# Fitting a minibinder to a basic, aromatic face of an Imm-5-like domain

A surface that mixes positive charges with aromatic rings poses a double problem. Its arginines and lysines invite acidic partners, while its rings invite close nonpolar packing, and a binder has to supply both without stranding a charge away from water. The target here, an Imm-5-like domain-containing protein from Mycoplasmatota, presented such a surface on its helices. The binder was a 94-residue minibinder. Every structure and every effect on binding described here was predicted by computation, and none was measured.

Target sequence: MDKLTFLLPEEISLLTKDEVIHRLIRFLSMSPCCLDEGIKDALKILVNYLEENITVFHARKRAFQIHQEAREETDPYKKMIKRACGHIVSTIHVKTHALRAIDYLNKALRLKEGNLHD

Starting binder sequence: SRREIVREFIEIATLFLQAPAEDDEDAVIMRREKAEMLREGATELGLPREDVEIVIEGPEDNPELRRLFIERFEEFLEALEDEDEDEDEDEDED

Predicted complex (target, then binder):
């Protein structure tokens, strides 16, 4: 799998929070990452936020719960994915969480490639 | 509404109090963001900022003292919820 590069640190100050959220939805929905149910659920939360079906408060609360689930996860790949999901949802509050989400997704992709080569 | 703000404040306070020991960068970030939500809610509710800061910055290395701070804060939250519920009920009656 190719490294995710659809949002770079130097770009983020030039984008609004909502523009960052739209990029997450667009590019992750087209990525094989969206086959993961946790990523699908996180993207649904972003869509519901943009459609005004949930509040910032409810999204932040869900993000906190996802991060706790990640702390309890023992599988390194699943743990990286859950950490990414928490940051995806946290983008609703602070757009820079998107950069952390991408970093975790890229770590998960490297873990998956390492296992295939063994 | 004020009732919704009080409920949201109580929910975040509960999540903050349940947070485990901070042992990685994400846990530190999440705890900091929960604390920021508590500070924002305190400002909106007109609560004494100093009382909220005691809970946020309380002694993390003394579990018994931290428990006492938590119990006092939970009693305060219950008093907030009861007060706000009484104000809203009169508006909903026919």

In the starting model, the binder's first helix lay against target Phe57, Lys61 and Phe64. The following loop met target Arg71 and Arg83, and the second helix ran from target Arg100 and Tyr104 across Phe64 to Arg60. Each step made one or two substitutions in the running best, initially the starting design, and was compared with it.

## The loop and its flanking helices

Step 1, D23Y/E33R, scored far below the running best. Binder Asp23 had formed a salt bridge with target Arg71, while binder Glu33 had packed on target Phe64 and hydrogen-bonded to His97. The variant had no reliable pose from which to read new contacts. Removing two acids and adding a positive charge plausibly suited this basic surface poorly, but the step could not divide the effect between them.

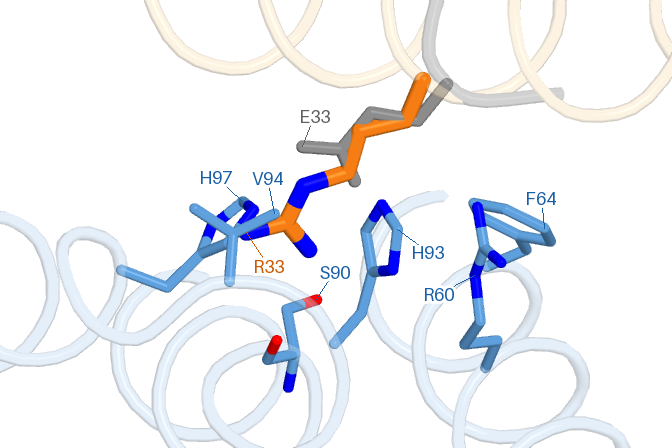
E33R, overlaid on the earlier pose near target Arg60, Phe64 and His97, with the old side chain gray, the new one orange and target residues blue. Throughout, dashed lines are the polar contacts of just the one model drawn; the text follows the consensus of the predictions, so the two can differ.

In step 2, the calculation disfavored I29M. Binder Ile29, in the second helix, had rested against target Arg100, and with methionine the complex could not be placed with confidence. Both side chains are nonpolar, so the difference may have lain in shape, with compact, branched isoleucine making a firmer support for arginine.

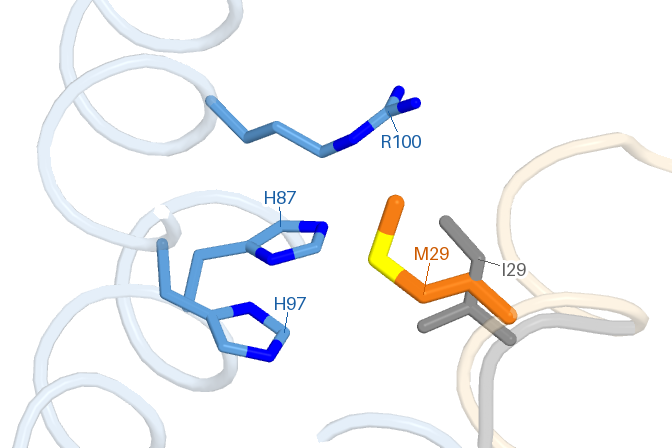
I29M beside target His87, His97 and Arg100.

L15I/I29H, in step 3, was strongly disfavored. Binder Leu15 in the first helix had packed on target Lys61, as Ile29 had on Arg100, and the variant's position was uncertain. Lysine and arginine have hydrocarbon stems that aliphatic residues can cover. Moving the branch point at position 15 or introducing a polar ring at 29 could each have spoiled that fit.

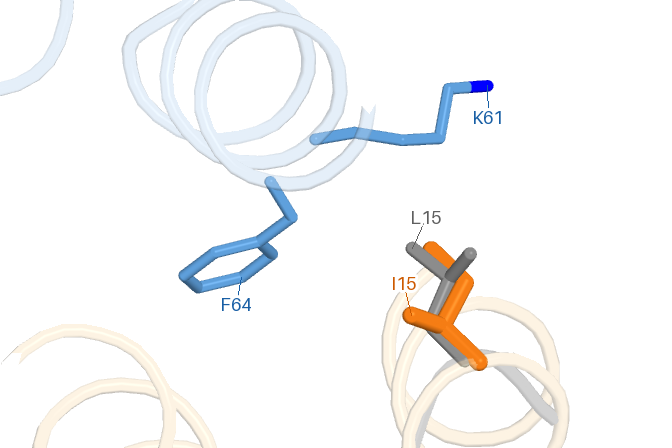
L15I, superimposed on the earlier pose, with target Lys61 and Phe64.

Step 4 combined L15M/D24K and also scored far below the running best. Besides replacing the leucine against target Lys61, it reversed the charge of binder Asp24, which had formed salt bridges with target Arg71 and Arg83. No dependable pose emerged. Repulsion between lysine and those arginines was a reasonable suspect, although the methionine may have contributed.

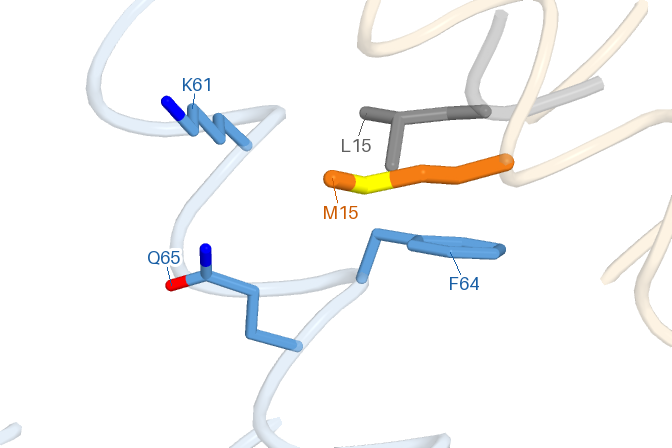
L15M near target Lys61, Phe64 and Gln65.

Step 5 took E33R alone, and the calculation disfavored it heavily. The model no longer settled on a pose, so this substitution was damaging even without D23Y. Glutamate had lain on target Phe64 and hydrogen-bonded to His97. Arginine is longer and chiefly donates hydrogen bonds, and it would probably have brought positive charge close to target Arg60.

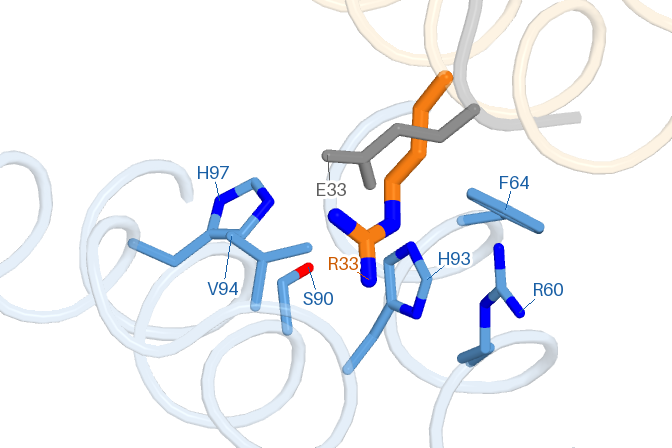
E33R, placed on the earlier pose, among target Arg60, Phe64, His93 and His97.

With A21V in step 6, the design scored well below the running best, by a large margin. Binder Ala21, in the loop, had only grazed target Arg71, and the valine variant lacked a trustworthy pose. The contacts did not explain so large an effect, though a branched side chain may have altered the loop's preferred shape.

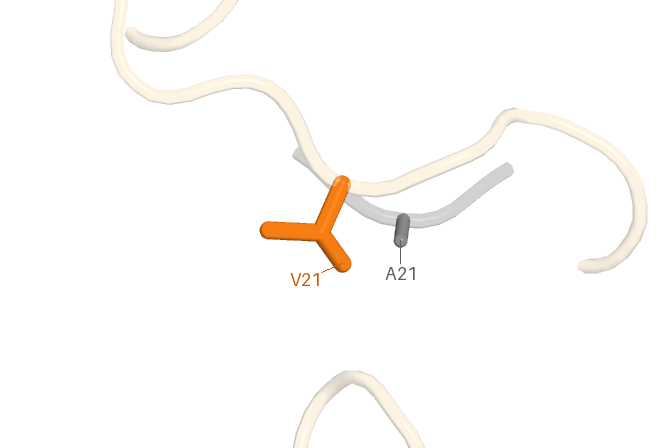
A21V, with no target residue near enough to be drawn.

P20T was strongly disfavored in step 7. Binder Pro20 had packed on target Arg71, and no clear binding arrangement was found with threonine. Proline restricts the backbone as well as offering a nonpolar ring, so its removal may have loosened the loop.

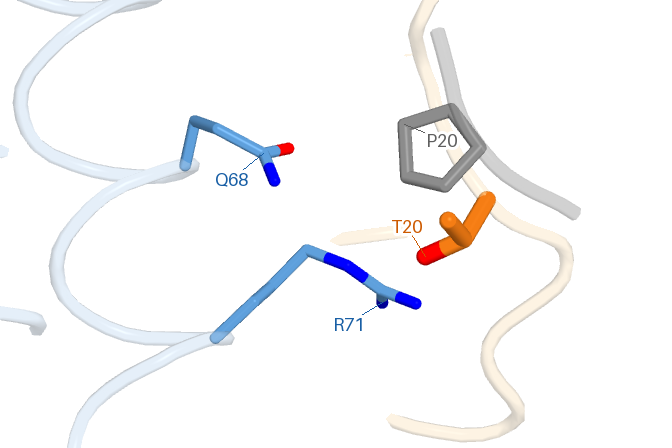
P20T, overlaid on the earlier pose, next to target Gln68 and Arg71.

## Around the target's two phenylalanines

Step 8, M37R, scored far below the running best. Binder Met37, in the second helix, had packed against target Phe57, Arg60 and Phe64, whereas the arginine variant could not be reliably positioned. The likely difficulty was a positive charge entering a largely nonpolar site already bordered by an arginine.

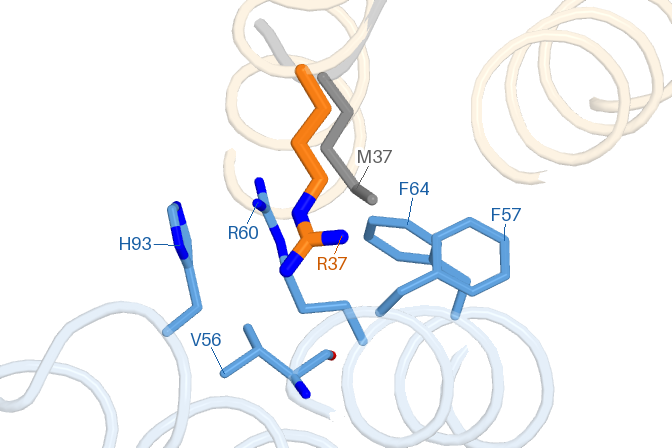
M37R, superimposed on the earlier pose, with target Phe57, Arg60 and Phe64.

The calculation disfavored D24E/M30L in step 9. Binder Asp24 had paired with target Arg71 and Arg83, and binder Met30 had packed on target Phe64 and His67. The new pose was uncertain. Both substitutions kept the chemical class, which suggested that geometry mattered, either the reach of the acid or methionine's ability to bend around rings.

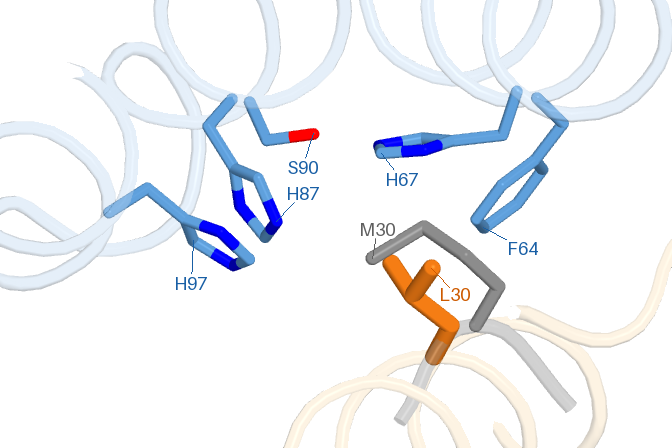
M30L near target Phe64, His67 and His87.

In step 10, E8L scored below the running best. Binder Glu8, in the first helix, had packed on target Phe57, and the leucine variant gave no convincing pose. Leucine might seem a natural partner for phenylalanine, but target His58 and Lys61 also lay nearby, and this spot may have needed a polar group.

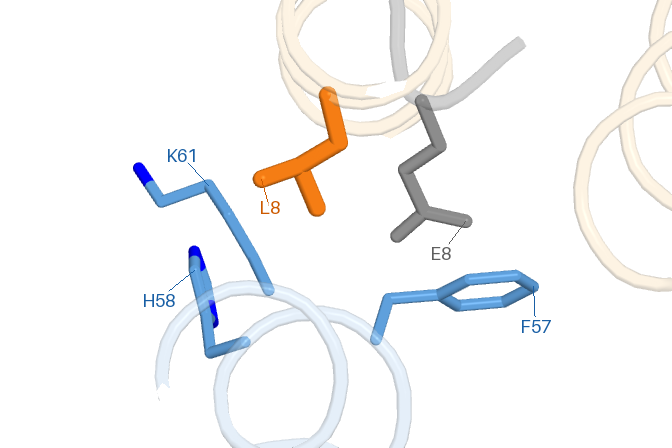
E8L beside target Phe57, His58 and Lys61.

E33W, in step 11, was heavily disfavored by the calculation. Glutamate's contacts with target Phe64 and His97 gave way to an unresolved binding mode. Tryptophan, like arginine at this binder position, is bulkier than glutamate and lacks its carboxylate. Both results were consistent with a confined site that preferred a hydrogen-bond acceptor.

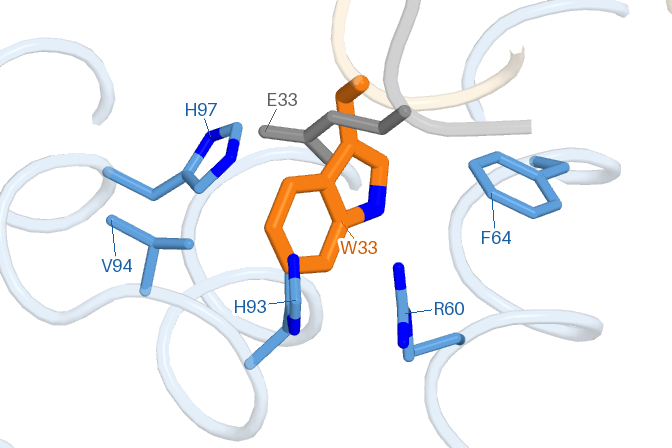
E33W, placed on the earlier pose, among target Arg60, Phe64, His93 and His97.

Step 12 introduced L15Q, which scored far below the running best. Binder Leu15 had covered part of target Lys61, and with glutamine the pose was again in doubt. Isoleucine and methionine had appeared here only alongside other substitutions, so this was the direct evidence that the position mattered. Leucine's nonpolar surface, and perhaps its particular shape, seemed to suit the site.

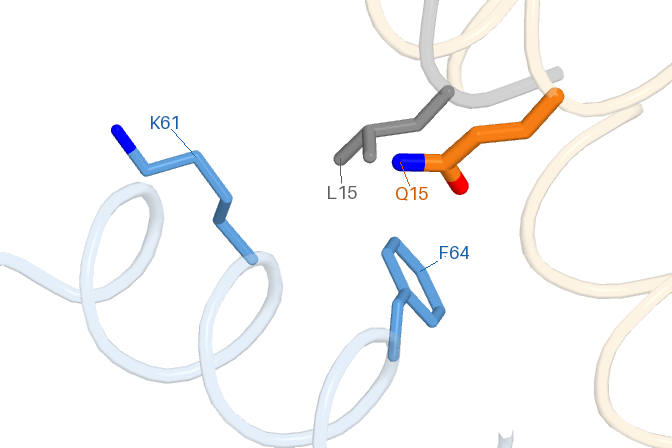
L15Q, overlaid on the earlier pose, with target Lys61 and Phe64.

In step 13, E8Q scored above the starting design and became the running best. Binder Gln8 packed on target Phe57 just as glutamate had, so the contacts did not explain the gain. Taken with E8L, the result suggested that the position could give up its charge but benefited from staying polar.

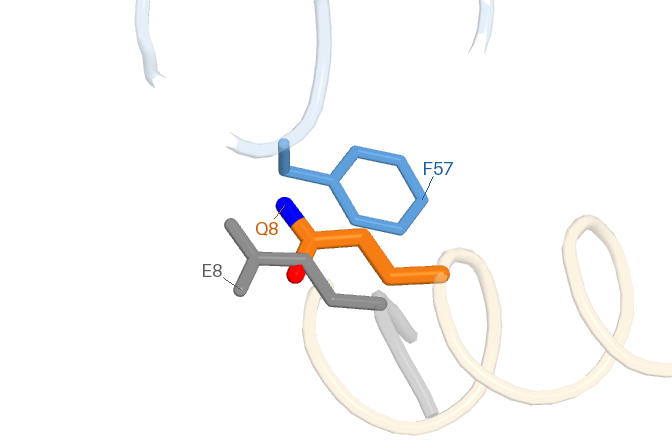
E8Q against target Phe57.

The calculation favored I12V/M37Y in step 14, and both substitutions were carried forward with Gln8. In the running best, binder Ile12 had packed on target Phe64, and the smaller valine touched both Phe64 and Lys61. Binder Tyr37 kept methionine's packing on target Phe57, Arg60 and Phe64 and added a hydrogen bond to the backbone of Phe57. A neutral ring with a hydroxyl plausibly suited both the aromatic walls and the polar backbone, but neither substitution was tested alone.

The interface also shifted elsewhere. Binder Ile5 gained packing on target Phe57, and binder Gln8 on target His58 and Lys61. Meanwhile, binder Pro20, Asp23 and Asp24 all lost their contacts with target Arg71. Those loop contacts therefore appeared dispensable in this design, despite the loop's earlier sensitivity to substitution.

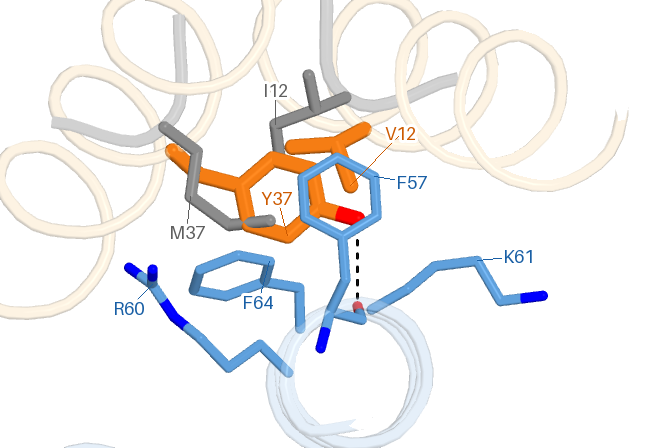
I12V/M37Y with target Phe57, Arg60, Lys61 and Phe64.

## The surroundings of target Lys61

Step 15, E11K, scored far below the running best and was not kept. Binder Glu11, in the first helix, had packed on target Lys61 and formed a salt bridge with it. The lysine replacing it made no persistent contact with the target. Exchanging an attractive charge pair for a repulsive one was the simplest explanation.

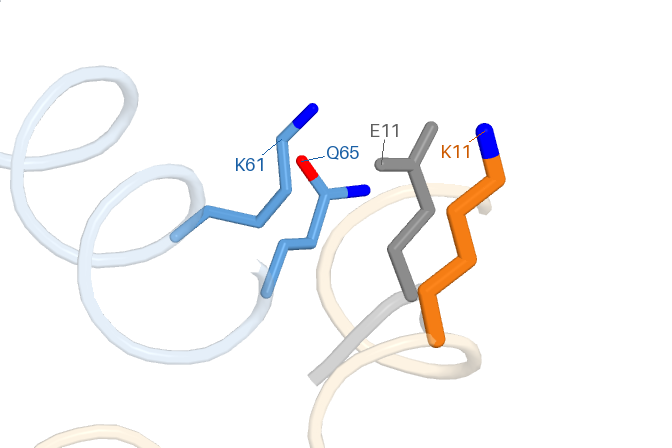
E11K near target Lys61 and Gln65.

Q8D was favored by the calculation in step 16 and entered the running best. Binder Gln8 had packed on target Phe57, His58 and Lys61, hydrogen-bonding to both the side chain and backbone of His58. Aspartate retained the packing and the side-chain hydrogen bond, gave up the backbone bond, and gained a salt bridge with Lys61. Elsewhere, binder Glu22 lost its packing and salt bridge with target Arg71.

Charge alone could not account for position 8, since glutamine had earlier scored above glutamate. The shorter acid may have placed its carboxylate better, or the closer approach to Lys61 after step 14 may have made an acid useful.

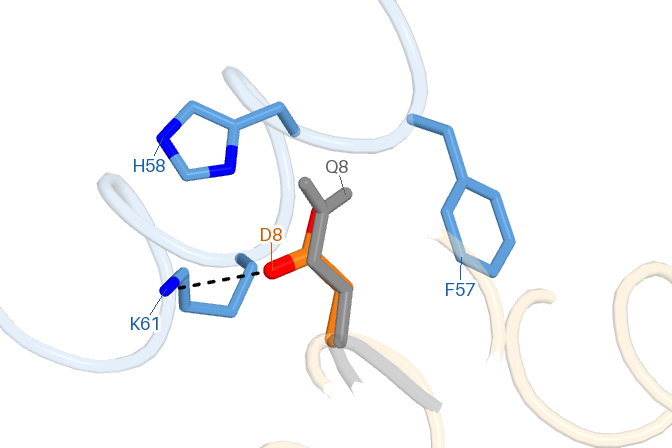
Q8D with target Phe57, His58 and Lys61.

## The complex as a whole

The best design overall carried E8D/I12V/M37Y relative to the start. It scored far above the starting design, and its interface was predicted with confidence.

Final binder sequence: SRREIVRDFIEVATLFLQAPAEDDEDAVIMRREKAEYLREGATELGLPREDVEIVIEGPEDNPELRRLFIERFEEFLEALEDEDEDEDEDEDED

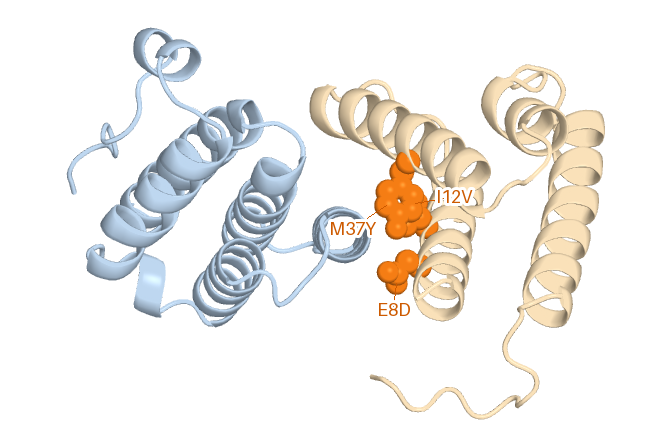
The whole final complex, with the target pale blue, the binder pale orange and side chains that differ from the start as orange spheres.

The predictions favored a binder whose two helices covered the target's phenylalanines with mostly nonpolar side chains. Binder Ile5 and Tyr37 packed on target Phe57, while binder Val12, Leu15, Met30 and Tyr37 gathered around target Phe64. Position 15 did best as leucine. The favored pairing at 12 and 37 was a small aliphatic residue with an aromatic one able to hydrogen-bond to the target backbone.

Around that center, the predictions favored well-placed acids. Binder Asp8 and Glu11 engaged target Lys61, also hydrogen-bonding to His58 and Gln65 respectively, and binder Glu33 reached target His97. Binder Glu40 paired with target Arg60, and binder Glu25 and Asp26 with target Arg100, with Asp26 also bonding to His87 and Tyr104, although these three acids were never varied. Branched binder Ile29 was preferred against Arg100.

The substitutions to avoid, by these predictions, were positive charges at binder positions 11, 33 and 37, a bulky ring at 33, leucine at 8 and glutamine at 15. Loop residues Pro20 and Ala21 were best left alone in the starting design, even though the final model drew its contacts from the two helices.